# Fitting a nanobody to a Bacillus DinB family protein

The starting design is a nanobody: QVQLQESGGGLVQAGGSLRLSCAASGSNVFLLDAGWYRQAPGKQRELVAHSVLDSPGKYADSVKGRFTISRDNAKNTVYLQMNSLKPEDTAVYYCNADVLFGGGGPSHYWGQGTQVTVSS

Its target is a DinB family protein from an unclassified Bacillus, possibly a single domain: MENVIDGINRWIGFIPEEFNQMTEKELNHRPLTHKWSKKEILGHLCDSAVNNMNRFIKIQYEEQPYVIQSYNQDQWVLIQKYQDRPLDEVINLFCTLNKQIINIIANTPNDKLSNLCDIGNNQQQSLE

A model of the two together, with the target as the first chain:
């Protein structure tokens, strides 16, 4: 679990620094018609954090084996309308959600850490 | 500053498999949306597969179930495992990536392409 926490902390430090260097044009530009803009990708990371918080909490009390449920990522980004949001709001949301994930992991009892490691490894592979 | 280097293309018989790799080079680079496009002679370049970070891969209908996109974020590398290859998969395959790059410069890149040829 320390590998997952370290990964999240690197993202919390790195993402605000990189995104704050971009212009509004760069943030909102979709490079190809089917791709998200940079701001929408950041928004997707917020959506991912919400869903992972759900998974990390549920795995601690639901019957094993726990089946990880997917969600419709395109619909979430579409509905959330991140392109219309100020960047600082999306950055703050990203950081706050991921700090809460760290807190959930830190409060997880030792006998349940392996369950979180399985979920966390899937998330870390995606984020890195 | 960022370069995308494809590898793994070649000649294979129908029904065979190939694995393409695309490695991004450069300091402080991170892959965001990365994937693969292909272009057959006389046709437009088309999406094959792409993934955004923690997302499951998205695939063109023509390759679903046969191709799998994956990534190793520590190596800034995206992979395309191509199974059950058909002659119609013959094309130049291009890596495409959106990146975060701490030194400035463009944030969207194409590779030079790698040829995949599937014979009957």
């Amino acid at each position: 679990m320390e590998n997952v926490i370290d990964g999240i902390n690197r993202w919390i430090g790195f993402i605000p620094e990189e995104f704050n260097q971009m212009t509004e044009k760069e943030l909102n530009h979709r490079p190809l018609t089917h791709k998200w803009s940079k701001k929408e990708i950041l928004g997707h990371l917020c959506d991912s954090a919400v869903n992972n918080m759900n998974r990390f909490i549920k795995i601690q009390y639901e019957e094993q084996p726990y089946v990880i449920q997917s969600y419709n990522q395109d619909q979430w980004v579409l509905i959330q309308k991140y392109q219309d949001r100020p960047l600082d709001e999306v950055i703050n949301l990203f950081c706050t959600l991921n700090k809460q994930i760290i807190n959930i992991i830190a409060n997880t009892p030792n006998d349940k850490l392996s369950n979180l490691c399985d979920i966390g490894n899937n998330q870390q592979q995606s984020l890195e | 500053q960022v370069q995308l280097q494809e590898s793994g293309g070649g000649l294979v018989q129908a029904g065979g498999s190939l694995r393409l790799s695309c490695a991004a080079s450069g300091s402080n680079v991170f892959l965001l949306d990365a994937g693969w496009y292909r272009q057959a002679p006389g046709k437009q370049r088309e999406l094959v597969a792409h993934s955004v970070l923690d997302s499951p891969g998205k695939y063109a209908d023509s390759v679903k179930g046969r191709f799998t996109i994956s990534r190793d974020n520590a190596k800034n590398t995206v992979y395309l495992q191509m199974n059950s290859l058909k002659p119609e998969d013959t094309a130049v395959y291009y890596c495409n990536a959106d990146v975060l790059f701490g030194g400035g410069g463009p944030s969207h890149y194409w590779g030079q392409g790698t040829q995949v040829t599937v014979s009957s």

Both chains are numbered sequentially, without an antibody scheme. The binder's CDR2 lies against target Trp11, His44 and Leu45, while CDR1 and CDR3 share target Phe14, Lys35 and Lys38. The framework meets a target loop at Leu32 and His34. Every structure and binding effect here is computed rather than measured.

## 1. L53W, D54Y, F101I

Binder Leu53 rests on target Trp11 and Leu45, Asp54 hydrogen-bonds to target His44 and Ser48, and Phe101 grazes target Glu18. How do tryptophan, tyrosine and isoleucine fare in their places?

The candidate ranks far worse and cannot be reliably placed on the target. Two aromatic rings may crowd CDR2, though no replacement is isolated.

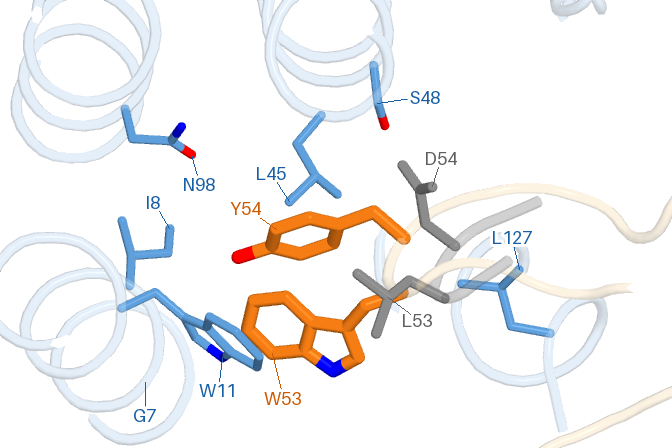
D54Y and L53W near target Trp11, Leu45 and Ser48, with old side chains gray, new ones orange and target residues blue. The close-ups each come from a single predicted structure, whose polar contacts are dashed; the description keeps to bonds found in a majority of the models.

## 2. N28G, L53I, G102R

Binder Asn28 skims target Phe14, Leu53 meets target Trp11 and Leu45, and Gly102 brushes target Glu18 and Gln21. What follows from replacing all three?

Computed binding goes up, and this becomes the current lead. Gly28 makes no lasting contact, Ile53 keeps Leu45 and adds a backbone hydrogen bond to target His44, and Arg102 forms salt bridges with target Glu17 and Glu18. Charge pairing and the β-branched isoleucine could both contribute.

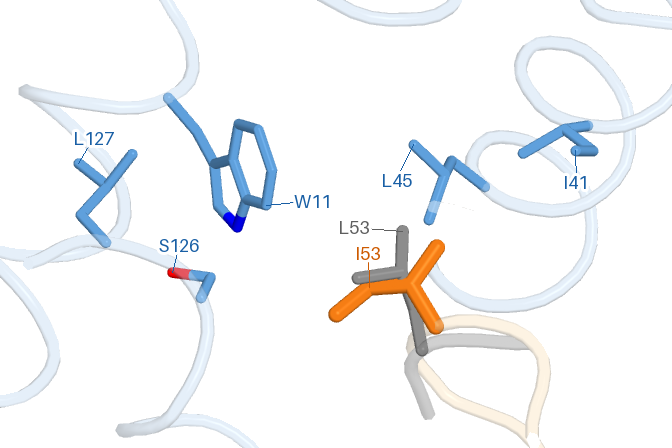
L53I beside target Trp11, Ile41 and Leu45.

## 3. P106G

Binder Pro106 has no persistent target contact. Does flexible glycine at this point in CDR3 matter?

Predicted binding is about the same, so the current lead stays. Gly106 grazes target Met22 and Lys38. New backbone hydrogen bonds to target Glu18 may offset the lost bond between binder Ser107 and target Lys38.

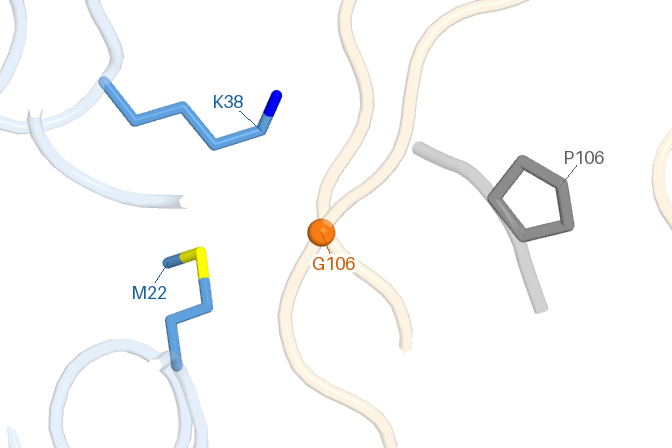
P106G near target Met22 and Lys38, with the old binder laid onto the new pose.

## 4. F30L

In CDR1, Phe30 lies against target Trp11 and Phe14. What does the smaller leucine do?

The candidate is a better predicted binder and takes over as the current lead. Leu30 meets target Ile15, as binder Leu100 now does, and binder Asp54 settles against target Trp11. Removing the ring probably lets the loops fit this helix more closely.

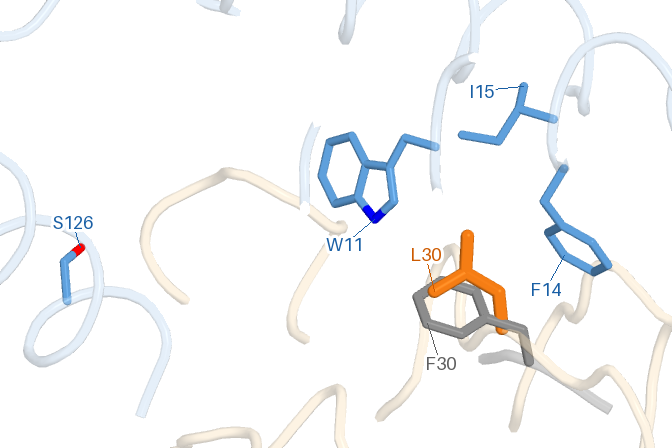
F30L among target Trp11, Phe14 and Ile15.

## 5. G28S

Binder Gly28 only brushes target Phe14. What comes of giving it a small polar side chain?

The ranking hardly moves, and glycine stays. Ser28 rests against Phe14, but binder Asp33 loses its backbone hydrogen bond to target Lys35, perhaps an even trade.

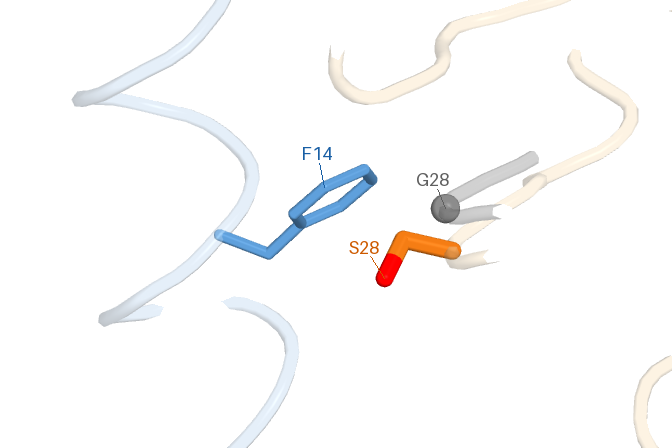
G28S beside target Phe14.

## 6. S55Q, L100R

Binder Ser55 hydrogen-bonds to target Gln73, and Leu100 nestles among target Phe14, Ile15, Glu18 and Phe19. How do longer polar side chains compare?

Predicted binding is far weaker, with no dependable placement. Burying arginine's charge in a largely hydrophobic patch is a plausible cause, although Gln55 may contribute.

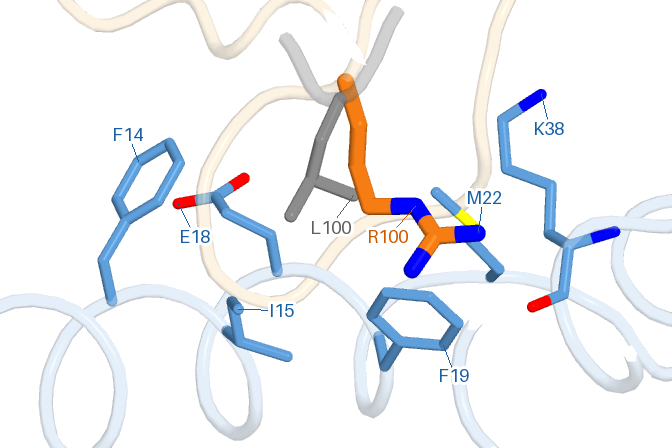
L100R laid onto the earlier design's pose, near target Phe14, Ile15, Glu18 and Phe19.

## 7. L32W, S55A, R102H

Binder Leu32 contacts target Lys38 and Ile41, Ser55 bonds to target Gln73, and Arg102 pairs with target Glu17 and Glu18. Where does replacing them leave the candidate?

It ranks far worse. Trp32 reaches target Trp11, Phe19, Ile41 and Leu45, while binder Leu30 loses target Ile15 and binder Ile53 loses target Leu45. The large ring may displace its neighbours, but Ala55 also gives up a hydrogen bond, and His102 trades the salt bridges for hydrogen bonds to Glu18.

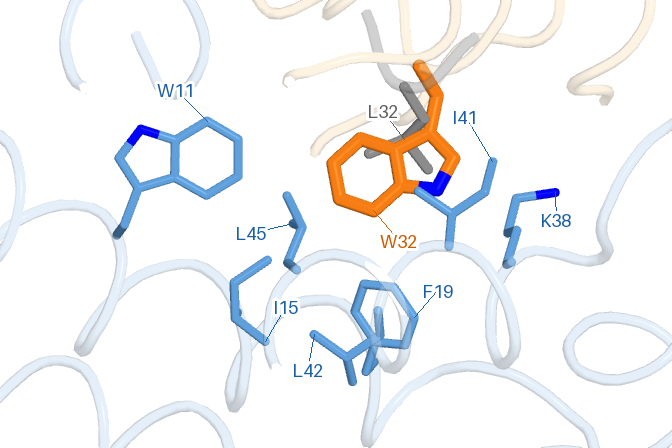
L32W among target Trp11, Phe19, Ile41 and Leu45.

## 8. L100F

Binder Leu100 sits against target Phe14, Ile15, Glu18 and Phe19. Does phenylalanine suit that partly aromatic patch?

Computed binding goes down sharply. Phe100 gains target Met22 but loses target Ile15. Binder Leu30 also leaves Ile15, and CDR2 loses contacts with target Trp11 and Leu45. The ring seems too bulky to let the neighbouring loops settle.

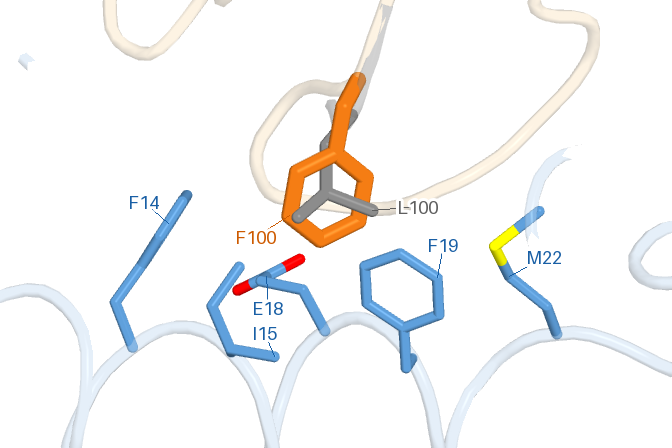
L100F among target Phe14, Ile15, Phe19 and Met22.

## 9. F101Y

Binder Phe101 makes glancing contact with target Glu18. What does an added hydroxyl do?

Predicted binding is essentially unchanged, and the replacement is not kept. Tyr101 only skims target Phe14 and Glu18, suggesting that the hydroxyl finds no firm partner.

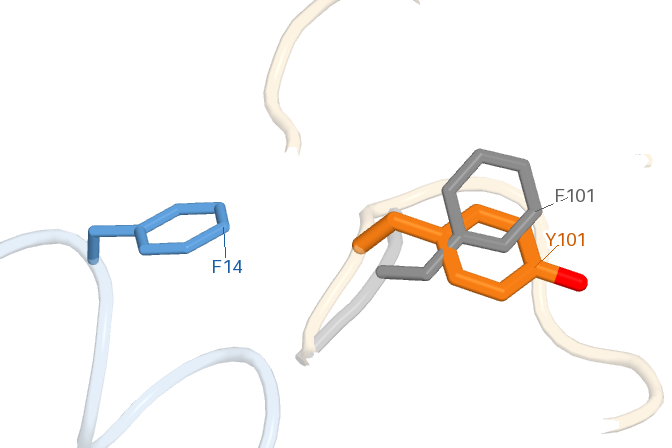
F101Y near target Phe14.

## 10. N96E, A97G

Binder Asn96 hydrogen-bonds to target Lys35, which binder Ala97 lightly brushes. How do glutamate and glycine fare beside this lysine?

They make a far poorer predicted binder. Glu96 touches target Leu32, and both it and binder Asp33 gain salt bridges to Lys35, though Asp33 loses its backbone bond there. With binder Asp98 already nearby, another acid may crowd the site with negative charge, or glycine may loosen the base of CDR3.

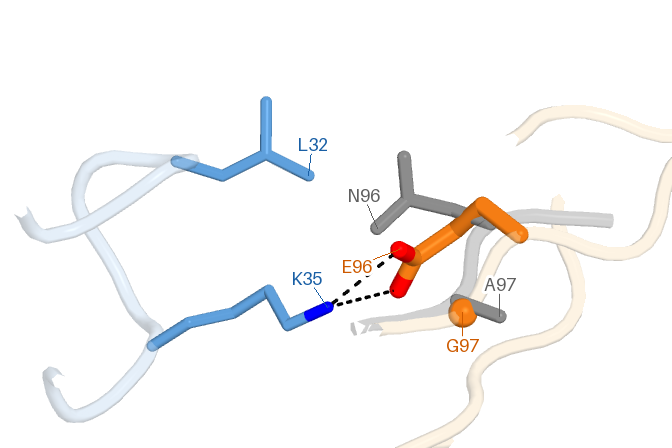
N96E and A97G near target Leu32 and Lys35.

## 11. G28N, I53V

Binder Gly28 grazes target Phe14, and the Ile53 side chain lies on target Trp11 and Leu45. What happens with asparagine and valine?

The candidate ranks worse. Asn28 has no stable contact, and Val53 keeps Trp11 and its backbone bond to target His44 but loses Leu45. Valine may be too short to fill the site, though it is not tested alone.

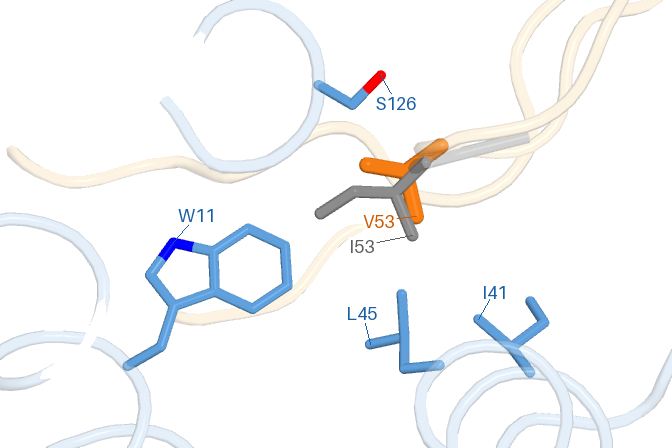
I53V beside target Trp11, Ile41 and Leu45.

## 12. G28N, I53L, S55A

Binder Gly28 skims target Phe14, Ile53 contacts target Trp11, His44 and Leu45, and Ser55 bonds to target Gln73. What if the first two revert to their starting residues and the third becomes alanine?

Computed binding falls steeply, and no trustworthy pose emerges. Losing both isoleucine's shape and serine's hydroxyl may unsettle CDR2.

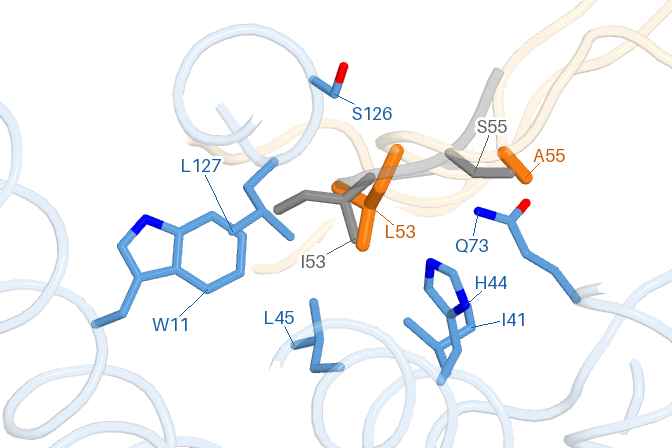
I53L and S55A near target Trp11, His44, Leu45 and Gln73.

## 13. N96M

The amide of binder Asn96 hydrogen-bonds to target Lys35. How does nonpolar methionine compare?

Predicted binding is much weaker. Met96 scarcely reaches Lys35, binder Asp33 exchanges its backbone bond and packing there for a salt bridge, and binder His108 leaves target Leu32. Together with the glutamate candidate, this suggests a need for a short, neutral hydrogen-bonding group.

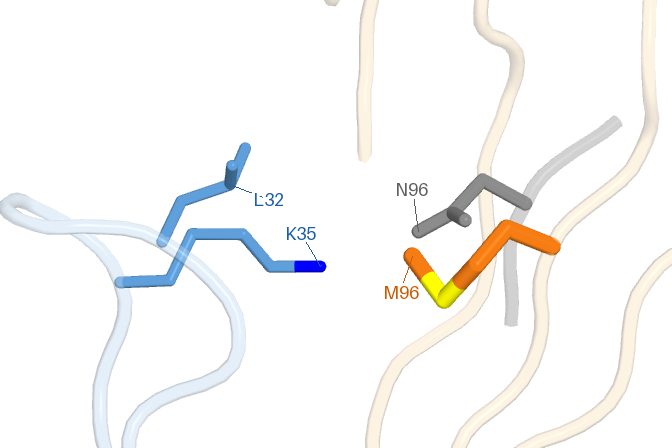
N96M near target Leu32 and Lys35.

## 14. H50N, N96Q, R102N

Binder His50 leans on target His34, Asn96 bonds to target Lys35, and Arg102 pairs with target Glu17 and Glu18. What is the effect of three new amide side chains?

The candidate ranks far worse, and its position on the target is uncertain. Several interactions may be disrupted at once, so no single replacement can be blamed.

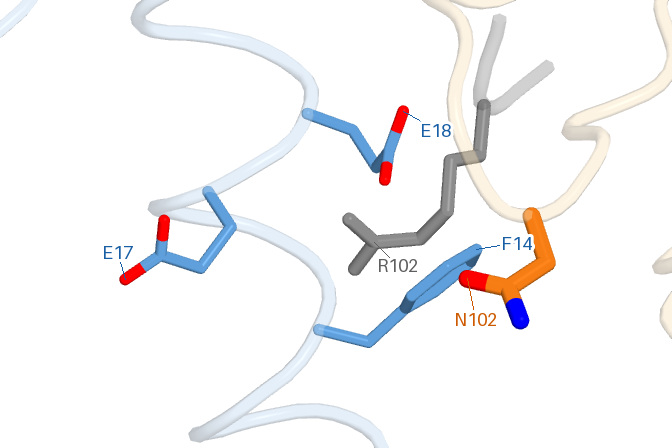
R102N near target Phe14, Glu17 and Glu18.

## 15. F101E, P106G

Binder Phe101 brushes target Glu18, while Pro106 has no regular partner. What do an acid and a glycine do together?

Predicted binding is stronger, making this the current lead. Both new residues touch the target only lightly. As with P106G alone, the backbones of binder Gly103 and Gly105 bond to target Glu18 and binder Ser107 loses its bond to target Lys38, but now binder Asp98 forms a salt bridge with Lys38. Since P106G alone is neutral, the gain probably involves Glu101, by itself or with the looser loop.

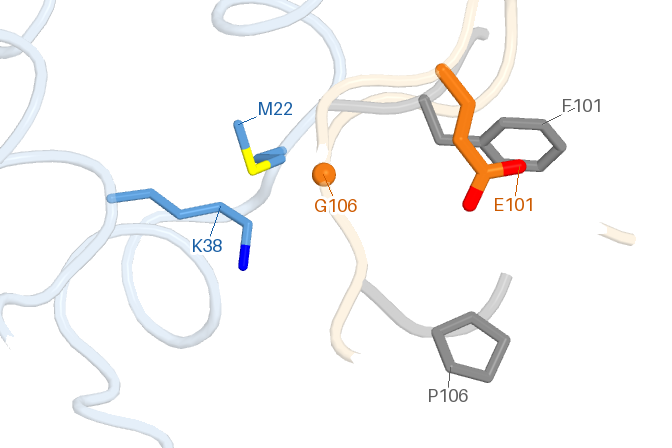
F101E and P106G, with target Met22 and Lys38.

## 16. D33S, L100Y

Binder Asp33 holds target Lys35 through packing and a backbone hydrogen bond, and Leu100 meets target Phe14, Ile15, Glu18 and Phe19. How do serine and tyrosine perform?

The result is a far poorer predicted binder with no reliable pose. Tyrosine may be too large, as phenylalanine seems to be, and removing the acid beside Lys35 could add to the cost.

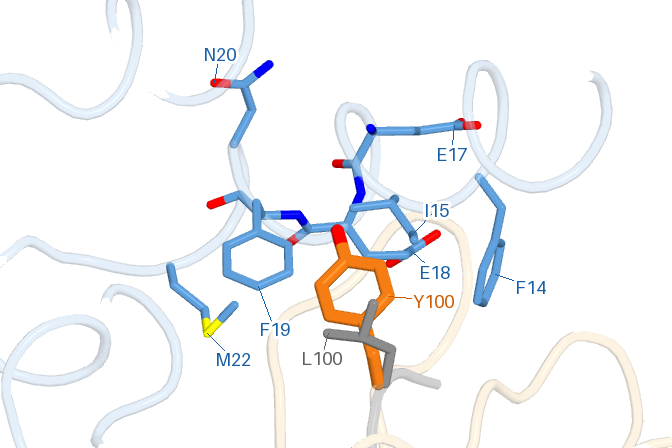
L100Y laid onto the earlier design's pose, near target Phe14, Ile15, Glu18 and Phe19.

## 17. S55T, G104L

Binder Ser55 hydrogen-bonds to target Gln73, and Gly104 skims target Glu18 and Gln21. Does extra bulk at both positions matter?

Computed binding stays about level, and the current lead stands. Thr55 rests against target His44 and Gln73 without the hydrogen bond, while the Leu104 backbone bonds to Glu18, possibly compensating.

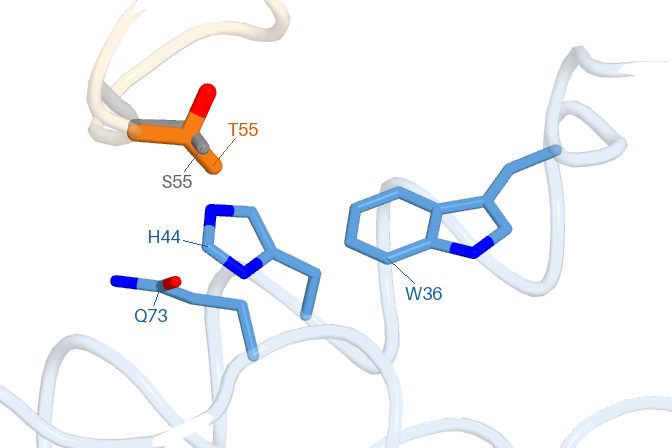
S55T near target Trp36, His44 and Gln73.

## 18. V29I

Binder Val29 has no consistent target contact. What does one more carbon do?

The candidate ranks about the same and is not kept. Ile29 just grazes target Phe14, probably too lightly to matter.

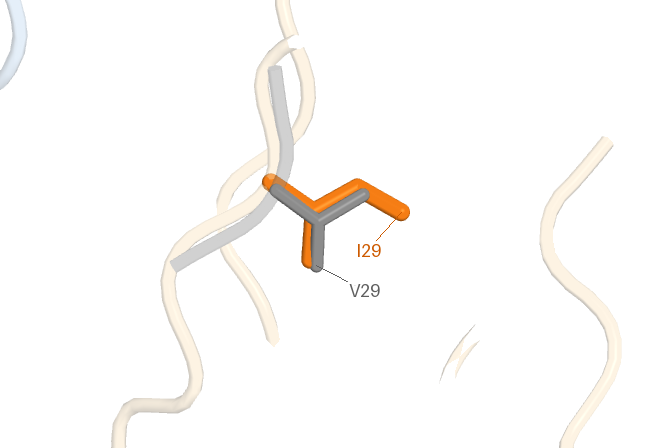
V29I, with no target residue close enough to be drawn.

## The final design and what the target wants

The best design is candidate 15: QVQLQESGGGLVQAGGSLRLSCAASGSGVLLLDAGWYRQAPGKQRELVAHSVIDSPGKYADSVKGRFTISRDNAKNTVYLQMNSLKPEDTAVYYCNADVLERGGGGSHYWGQGTQVTVSS

It carries N28G, F30L, L53I, F101E, G102R and P106G, ranks far better than the start, and has a confidently predicted interface.

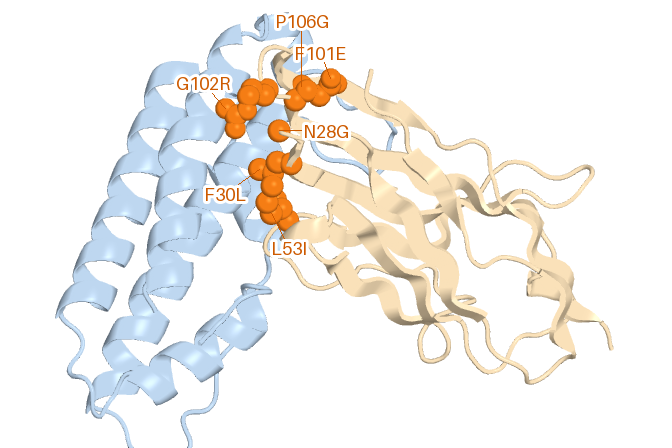
The whole final complex, with the target pale blue, the binder pale orange and side chains that differ from the start as orange spheres.

The predictions favor medium-sized aliphatic side chains against the target's helices: binder Leu30 and Leu100 on target Phe14 and Ile15, binder Leu32 on target Ile41, and binder Ile53 on target Trp11 and Leu45.

They also favor compact polar groups, with binder Asp33, Asn96 and Asp98 around target Lys35, binder Asp54 at target Ser48, and serine or threonine at binder position 55. A flexible CDR3 can offer its backbone to target Glu18. Binder Glu101 and Arg102 belong to improved combinations, although in the final model Arg102 rests on target Phe14 rather than forming salt bridges.

The predictions argue against aromatic bulk at binder positions 30 and 100 and longer side chains at 96. Large rings at 32, 53 and 54 are also suspect, but appear only alongside other replacements. Small changes at the binder's rim, such as G28S, V29I and F101Y, are expected to do little.